Designing an antibody Fv against the flagellar operon protein YvyF

An arginine in a loop of YvyF, a flagellar operon protein from Syntrophomonadaceae, stands out at this site because it faces both acidic and basic side chains of the starting antibody. It offers a partner a charged tip for salt bridges and a long stem for nonpolar packing.

Target sequence: MNANLKNCPQCGRLFSPGSRNICNRCLEKEEEEYMTVRRYVRDHPGASIFEASEETGVEEEKIMQFIRDGRLVTRGFKGVLQCEGCGKPINNGRFCDDCINERNNAIYGAARQPKPQPEPDRKPPSVGKRSERMHVRD

Starting Fv: VH: QVQLLQSGAELVRPGSSVKISCKASGYTFTDVQMHWVKQRPGQGLEWIGQIIPFFDIVHYNGNFRDKATLTADKSSSTAYMHLSSLTSEDSAVYFCARNDSLDPDEDYWGQGTLVTVSA VL: DIQMTQSPASLSVSVGETVTITCRASENIFNFLIWYQQKQGKSPQLLVYAADNLADGVPSRFSGSGSGTQYSLKINSLQSEDFGSYYCQHHFGPPSTFGAGTKLEIK

A model of the two together, with the target as the first chain:
Amino acid sequence: MNANLKNCPQCGRLFSPGSRNICNRCLEKEEEEYMTVRRYVRDHPGASIFEASEETGVEEEKIMQFIRDGRLVTRGFKGVLQCEGCGKPINNGRFCDDCINERNNAIYGAARQPKPQPEPDRKPPSVGKRSERMHVRD
Amino acid sequence: QVQLLQSGAELVRPGSSVKISCKASGYTFTDVQMHWVKQRPGQGLEWIGQIIPFFDIVHYNGNFRDKATLTADKSSSTAYMHLSSLTSEDSAVYFCARNDSLDPDEDYWGQGTLVTVSA
Amino acid sequence: DIQMTQSPASLSVSVGETVTITCRASENIFNFLIWYQQKQGKSPQLLVYAADNLADGVPSRFSGSGSGTQYSLKINSLQSEDFGSYYCQHHFGPPSTFGAGTKLEIK
Repeated sequence: MNANLKNCPQCGRLFSPGSRNICNRCLEKEEEEYMTVRRYVRDHPGASIFEASEETGVEEEKIMQFIRDGRLVTRGFKGVLQCEGCGKPINNGRFCDDCINERNNAIYGAARQPKPQPEPDRKPPSVGKRSERMHVRD
Repeated sequence: QVQLLQSGAELVRPGSSVKISCKASGYTFTDVQMHWVKQRPGQGLEWIGQIIPFFDIVHYNGNFRDKATLTADKSSSTAYMHLSSLTSEDSAVYFCARNDSLDPDEDYWGQGTLVTVSA
Repeated sequence: DIQMTQSPASLSVSVGETVTITCRASENIFNFLIWYQQKQGKSPQLLVYAADNLADGVPSRFSGSGSGTQYSLKINSLQSEDFGSYYCQHHFGPPSTFGAGTKLEIK
């Protein structure tokens, strides 16, 4: 009957999914964040993702997701990059995480590996506070 | 002075394909997503999909995923829609548009492109 | 996908009457709703944005209202130039679906 209940990936609350896969409470918060970022970007042409994040309190990755979903225009943003593998927006580096994983799988899959090899201990940062890079512990 | 100028009417046979263009002027083409809308004669408006030209990211209405392919040429500020495997159900006027439910100054429509699929 | 249920599908009314057209969204669209007027053979024309804001040049006899899942377009004291088709559309996220439309005809 109501077997379609799921846990919200953001807050853990049980909910019935609609067009979005987060609960209504998290969705309302996200829409408030979207409106705040949209307002800031309209008022400050040439803002960076980092600046918009610092000034609005909305995480950079969330701002990037608004852009990827086509909800937030890219007009005036400084420092938004395209992934050289698939073209999707990224905050730093040359490739998105998915394309890095695909390249790593192709490299290791194409090479014969007669003995175990260490996994790559680097992850390219997908989001950074200062638009430089984000360290990931290996 | 934002203008969306679409390619001219098409008369095509069933089973063929057509590519409709939408040339944008009066704004920076990569700044805003472009929408495509279908309207069959005497029928309502149907959203086909959108493209974000800067990233070539496309979102489709599921009903059109196997019918329409959206692309953009940043160098010519032109969006394209390719319709494949045409049937009489594809006979319609097709619009490109840029619009935003929160900003009336972002609402611009192309003049429409009539596609007629006839044996 | 968010479904937009628009009613009525058609109306036959006289000049001077008041008309209300409704759109119901299958889930909250947070006032990301547009109303369009379309004359036969023309592109849609913006009437209302953000659910209740009139676009420039739209006569004050038009008004939009609603929130959440329920939205309405009202035309007071209908004029002869108001006949045509009306559509709601949401922009909450793709797909940005339209209502089925309302054909407004002179009685």

That arginine is Arg75, and the site extends from its loop across neighboring helices. Target residues carry no prefix, while H: and L: mark the antibody's heavy and light chains, each numbered sequentially. All structures and outcomes here are computed predictions, and none has been checked by experiment. Each step modifies the current lead, initially the starting Fv, and is compared with it.

1. H:Asp31→Leu replaces a CDR-H1 aspartate that rests against Arg75. The variant scores below the starting Fv and is dropped. The leucine gives up the Arg75 contact, and its backbone bonds to Thr74 while that of H:Thr30 lets go. An acid probably suits this positive neighborhood better than a hydrocarbon does.

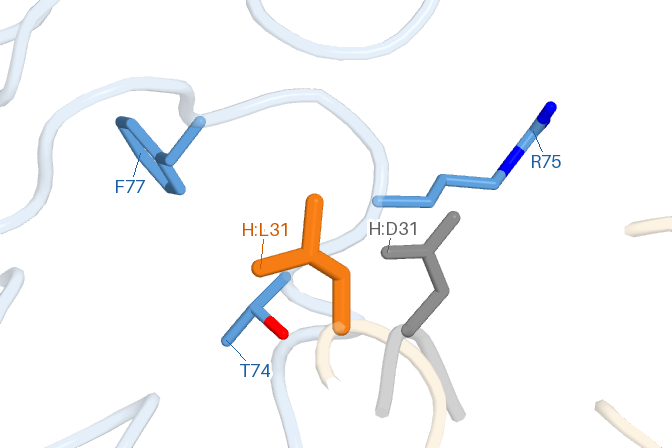
H:Asp31→Leu beside Thr74 and Arg75, with the old side chain gray, the new one orange and target residues blue. Throughout, dashed lines are the polar contacts of just the one model drawn; the text follows the consensus of the predictions, so the two can differ.

2. H:Phe55→Leu removes a CDR-H2 ring that touches Ile67, Thr74, Val80, Gln82 and Pro89. The substitution is predicted to strengthen binding and enters the current lead. The Fv shifts, and the leucine settles against Met64, Ile67 and Arg68. A smaller side chain that is still hydrophobic may let the loop sit more comfortably on this helix.

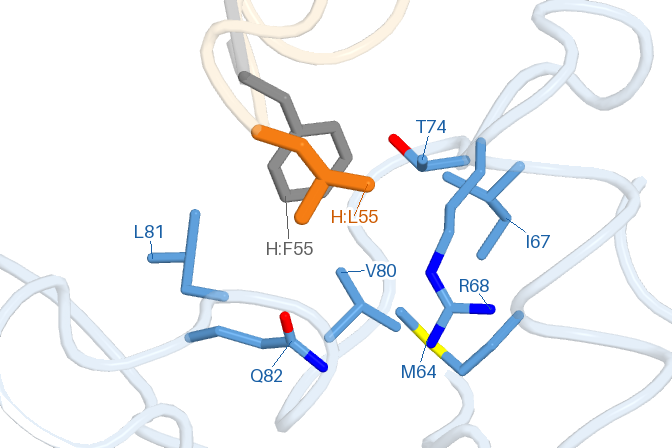
H:Phe55→Leu among Met64, Ile67, Arg68, Thr74 and Val80.

3. H:Ile52→Leu and H:Phe54→Tyr alter residues that contact Arg68 and Gly70, and Thr74 and Leu81, respectively. The pair scores far below the current lead. No reliable complex is predicted, so the altered branching and the added hydroxyl both remain possible causes.

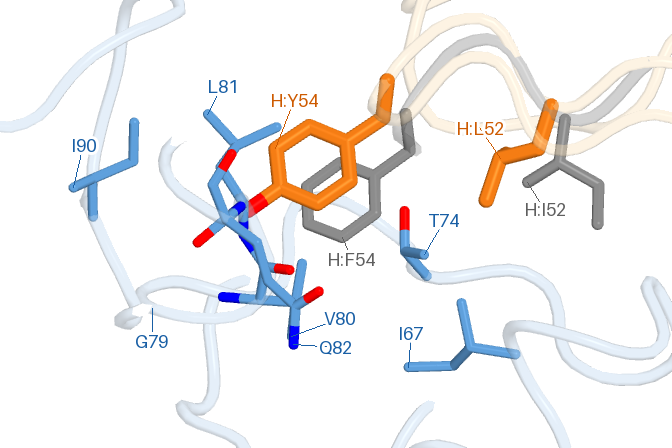
H:Ile52→Leu and H:Phe54→Tyr, overlaid on the earlier pose near Ile67, Thr74 and Leu81.

4. This step combines H:Gln50→Arg, H:Leu102→Ile and L:Phe30→Pro. The glutamine bonds to the Asp69 backbone, the leucine meets Met35 and Arg38, and the phenylalanine covers Leu27, Glu28 and Glu31. The set is computed to be strongly unfavorable, and the Fv's placement becomes uncertain. Adding positive charge to an arginine-rich site or removing a broad ring could each hurt, but neither is tested alone.

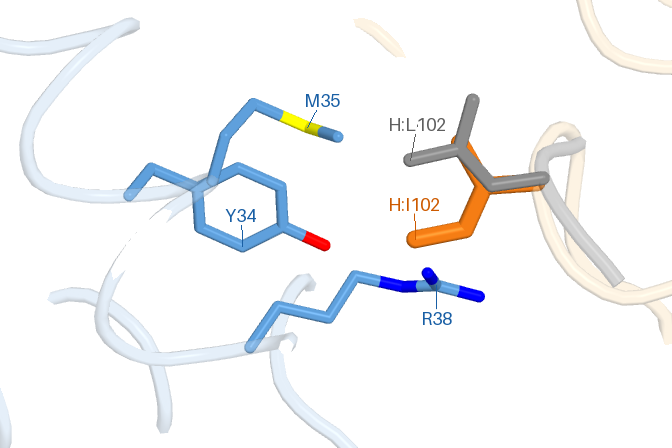
H:Leu102→Ile, overlaid on the earlier pose near Tyr34, Met35 and Arg38.

5. H:His59→Tyr changes a histidine that hydrogen bonds to the Arg68 backbone and leans on Asp69. This substitution alone is predicted to weaken binding greatly. There is no dependable structure to inspect, but the longer tyrosine plausibly cannot place its polar group where the histidine does.

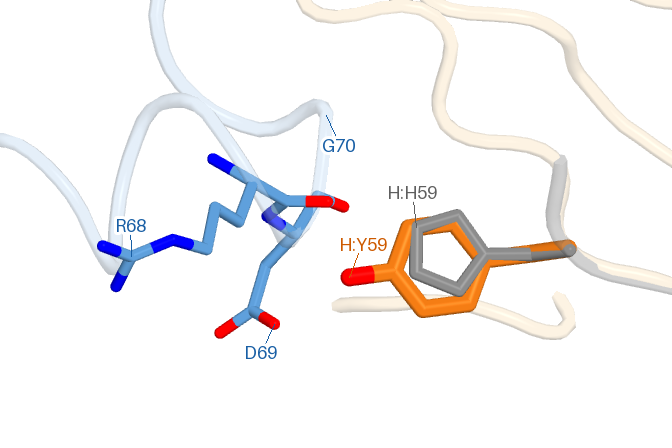
H:His59→Tyr, overlaid on the earlier pose near Arg68 and Asp69.

6. H:Asp31→Lys comes with L:Gly93→Lys. In the current lead, the aspartate bonds to Thr74 and the Gly76 backbone and lies against Arg75, while the glycine only grazes Arg71. The variant scores far below that lead, with no settled pose. Repulsion between the lysines and these arginines is a reasonable guess.

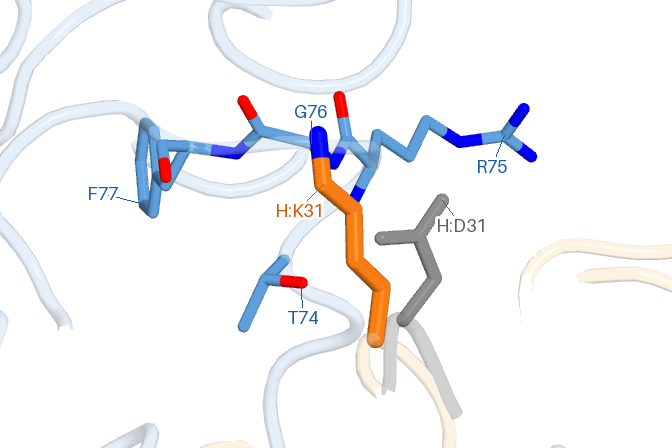
H:Asp31→Lys, overlaid on the earlier pose near Thr74, Arg75 and Gly76.

7. H:Val32→Phe and H:Gln33→Asn change neighbors in CDR-H1. The valine just reaches Val73, and the glutamine touches Gly70 and bonds to its backbone. Together they are computed to be favorable, and both are carried forward. The new ring packs against Val73 and Arg75, and the asparagine keeps the Gly70 bond, although L:Pro94 leaves Asp69. The added packing may explain the gain, but the two effects cannot be separated.

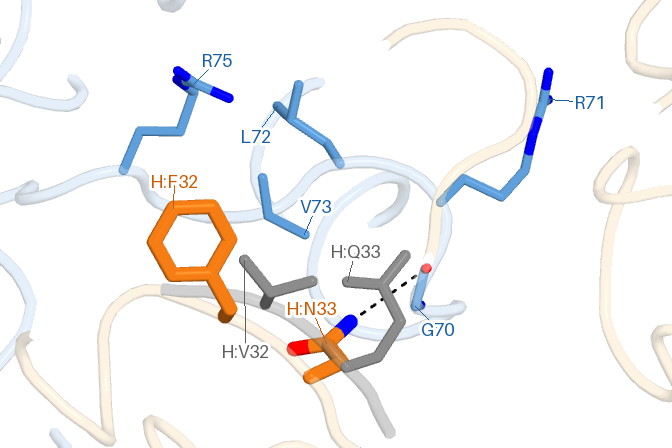
H:Val32→Phe and H:Gln33→Asn with Gly70, Val73 and Arg75.

8. Next come H:Asp31→Trp, H:Leu102→Tyr and L:Phe92→Tyr. The aspartate bonds along the backbone from Thr74 to Gly76, the leucine contacts Met35 and Arg38, and the phenylalanine touches Arg20, Leu27, Glu31 and Arg71. These substitutions are predicted to weaken binding sharply. No trustworthy arrangement emerges, though crowding is plausible because every side chain grows.

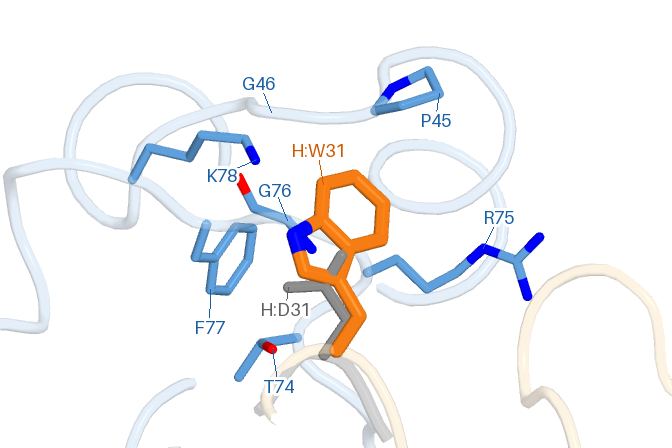
H:Asp31→Trp, overlaid on the earlier pose near Pro45, Thr74 and Arg75.

9. H:Asp31→Arg, H:Ile57→Tyr and L:Phe30→Leu replace the aspartate beside Arg75, an isoleucine on Arg68 and the ring over Leu27, Glu28 and Glu31. The result scores far below the current lead and cannot be placed reliably on the target. An arginine facing Arg75 may be repelled, but either accompanying substitution could also be responsible.

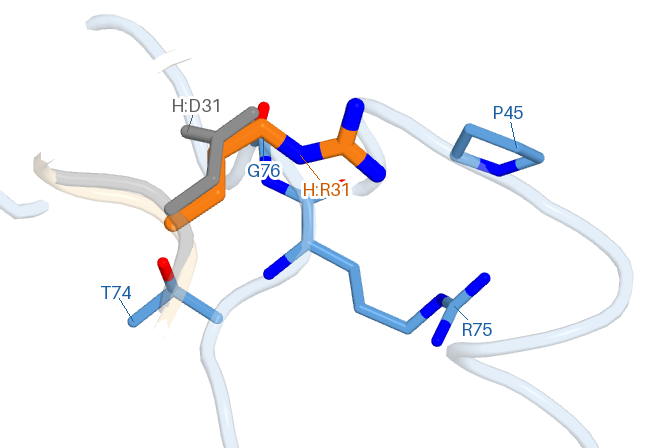
H:Asp31→Arg, overlaid on the earlier pose near Thr74, Arg75 and Gly76.

10. H:Asp31→Tyr, H:Ile52→Met and L:Gly93→Asp affect, in turn, the bonds to the Arg75 loop, the packing against Arg68 and Gly70, and a faint contact with Arg71. The combination is computed to be highly unfavorable. Its geometry is too uncertain for contacts to explain why.

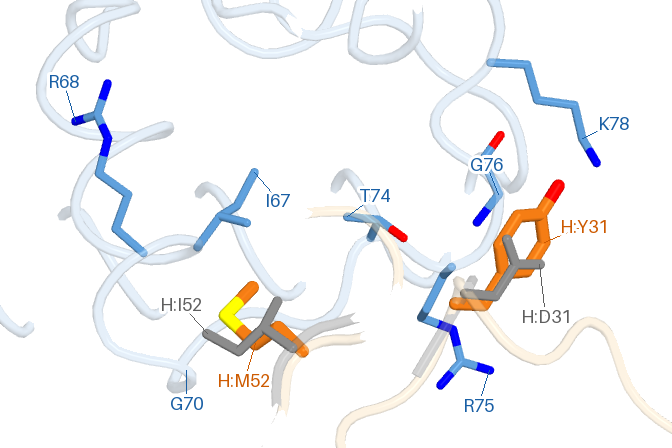
H:Asp31→Tyr and H:Ile52→Met, overlaid on the earlier pose near Arg68, Gly70 and Arg75.

11. H:Asp31→Pro is tried alone. The aspartate pairs its backbone with those of Thr74 and Arg75 and also bonds to the Gly76 backbone. Proline scores far below it. In a shifted pose, the proline still touches Arg75 and bonds to Thr74, but the bonds to Arg75 and Gly76 disappear, H:Ile52 leaves Gly70 and H:Leu55 leaves Met64. Lacking both a backbone NH and a carboxylate, proline probably cannot sustain this network.

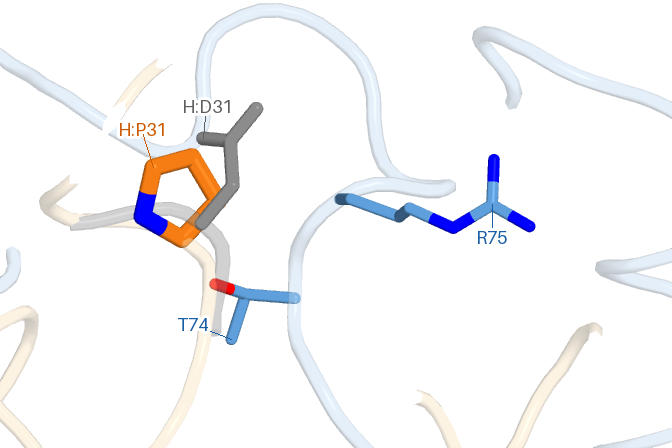
H:Asp31→Pro beside Thr74 and Arg75, with the old binder overlaid on the new pose.

12. This step makes H:Phe54→Leu, H:Ser101→Thr and L:Phe92→Leu. H:Phe54 touches Thr74 and Leu81, the serine has no consistent partner, and L:Phe92 lies against Arg20, Leu27, Glu31 and Arg71. The trio is predicted to strengthen binding and joins the current lead. The pose adjusts, with H:Leu54 adding Val80 and L:Leu92 keeping only its backbone bond to Arg71. H:Thr101 packs against Arg71 and Val73, bonds to their backbones and engages Arg38 through its own. H:Asp100 gains a salt bridge to Arg75, while H:Leu55 trades Met64 and Ile67 for Val80. Threonine's combination of hydroxyl and methyl may suit this spot, but its contribution is not isolated.

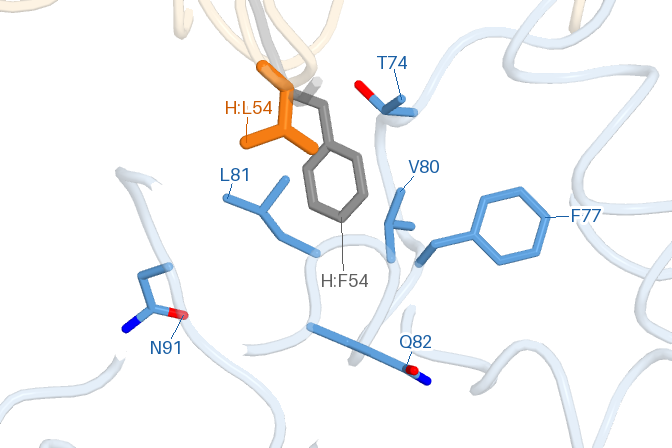
H:Phe54→Leu with Thr74, Val80 and Leu81.

13. H:Asp31→Asn, H:His59→Tyr and L:His91→Asp change the partner of Thr74 and Arg75, the partner of Arg68 and Asp69, and a residue without lasting target contact. They are computed to be very unfavorable, leaving the pose unresolved. The tyrosine could be enough, given step 5, so this says little about the other two.

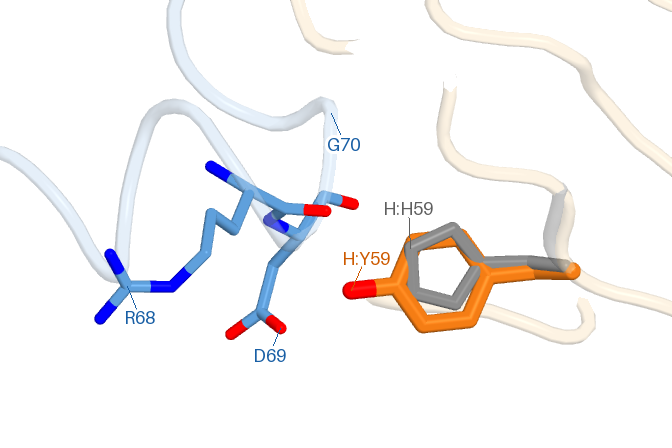
H:His59→Tyr, overlaid on the earlier pose beside Arg68, Asp69 and Gly70.

14. H:Asp100→Glu, H:Thr101→Lys and H:Leu102→Phe rewrite a stretch of CDR-H3. The aspartate pairs with Arg75, the threonine engages Arg38, Arg71 and Val73, and the leucine sits among Arg38, Val41, Val73 and Arg75. The current lead scores above this variant and stays. The glutamate touches Val73 without a salt bridge, the lysine finds no stable partner, and the phenylalanine lies on Met35 and Arg38. H:Glu106 now pairs with Arg75, apparently without making up for what the loop loses.

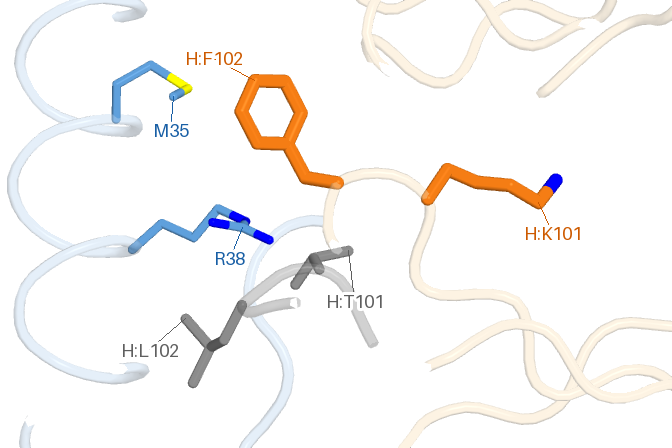
H:Thr101→Lys and H:Leu102→Phe near Met35 and Arg38, with the old binder overlaid on the new pose.

15. H:Phe32→His exchanges the ring lying against Arg75 for a smaller, more polar one. The variant scores about level with the current lead, which keeps its phenylalanine. Histidine preserves the Arg75 contact, and the H:Leu102 backbone gains a bond to Arg42. Either flat ring seems able to serve here.

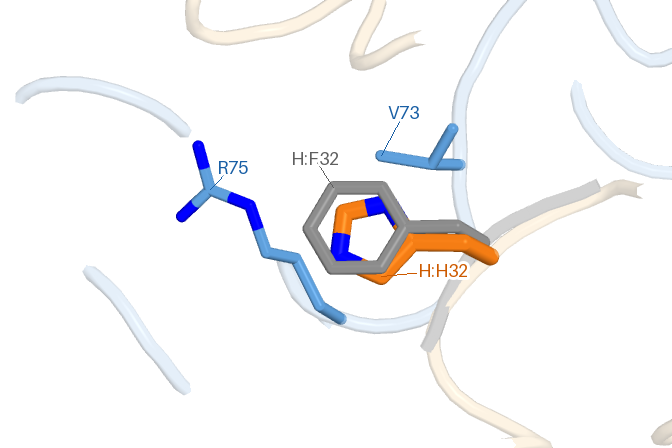
H:Phe32→His with Val73 and Arg75.

16. H:Ile52→Leu, now on its own, moves the branch point of a side chain resting on Arg68. It is computed to be unfavorable. The Fv shifts and the leucine merely brushes Ile67 and Thr74. Some contacts form elsewhere, but the bonds from H:Thr30 to Thr74, H:Asn33 to Gly70 and H:Gln50 to Asp69 are lost. Since the two residues are isomers, shape probably matters more here than hydrophobicity alone.

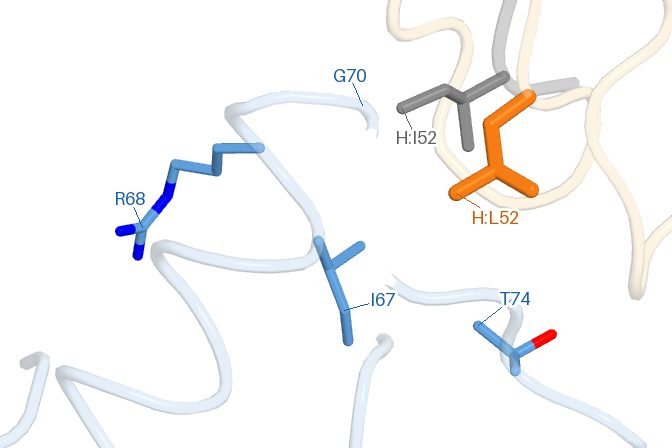
H:Ile52→Leu among Ile67, Arg68, Gly70 and Thr74.

17. H:Asn33→Tyr replaces the amide that bonds to the Gly70 backbone. The substitution is predicted to weaken binding by a wide margin. Tyrosine bonds to the backbones of Ile67 and Leu72 and packs against Gly70, Leu72 and Val73. However, H:Asp31 loses its backbone pairing with Thr74, H:Gln50 its bond to Asp69 and H:Ile52 its contact with Arg68. The large ring seems to make its contacts at its neighbors' expense.

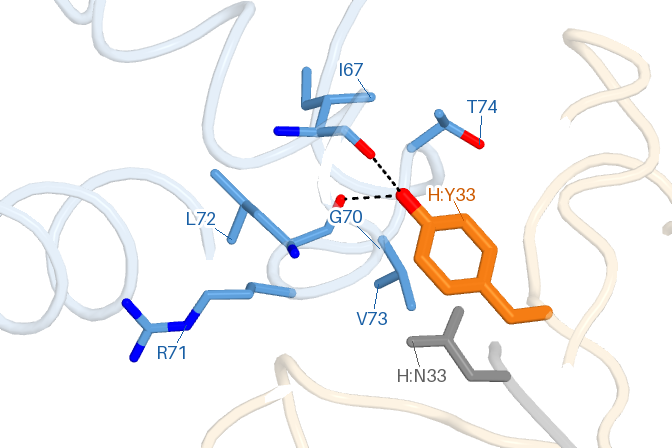
H:Asn33→Tyr with Ile67, Gly70, Leu72 and Val73.

The best design is the one from step 12, which scores far above the start and has a confidently predicted interface. It carries H:Val32→Phe, H:Gln33→Asn, H:Phe54→Leu, H:Phe55→Leu, H:Ser101→Thr and L:Phe92→Leu.

Final Fv: VH: QVQLLQSGAELVRPGSSVKISCKASGYTFTDFNMHWVKQRPGQGLEWIGQIIPLLDIVHYNGNFRDKATLTADKSSSTAYMHLSSLTSEDSAVYFCARNDTLDPDEDYWGQGTLVTVSA VL: DIQMTQSPASLSVSVGETVTITCRASENIFNFLIWYQQKQGKSPQLLVYAADNLADGVPSRFSGSGSGTQYSLKINSLQSEDFGSYYCQHHLGPPSTFGAGTKLEIK

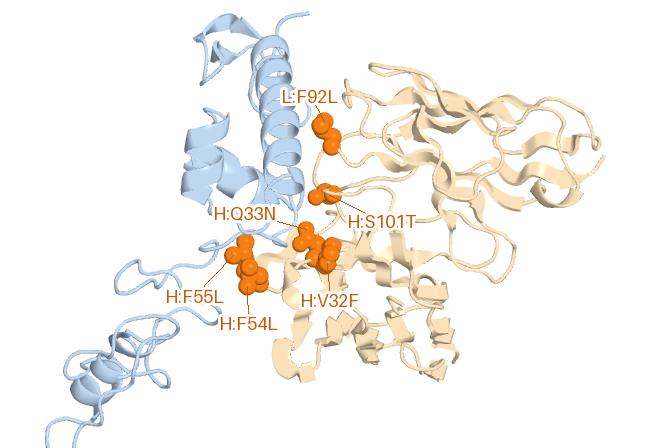
The final complex, with the target pale blue, the binder pale orange and side chains that differ from the start as orange spheres.

Against this target, the predictions favor surrounding Arg75 with acids and a flat ring: aspartates at H:31 and H:100, and phenylalanine or histidine at H:32. They also favor modestly sized polar residues that bond to the target backbone between Arg68 and Val73, namely H:Asn33, H:Gln50, H:His59 and H:Thr101. Aliphatic packing comes from H:Ile52 and H:Ile57 on Arg68, H:Leu54 and H:Leu55 around Val80, and H:Leu102 near Arg38 and Val41. The rings of L:Phe30 and L:Phe32 cover the helical surface from Leu27 to Met35, and L:Glu27 bonds to Ser19.

The evidence is clearest at H:31, H:32, H:33, H:52, H:55 and H:59, where substitutions are tested singly; the rest depends on grouped substitutions or modelled contacts. The predictions argue against replacing H:Asp31, putting tyrosine at H:33 or H:59, or changing the branching of H:Ile52. More tentatively, they disfavor adding lysine or arginine opposite this already arginine-rich surface.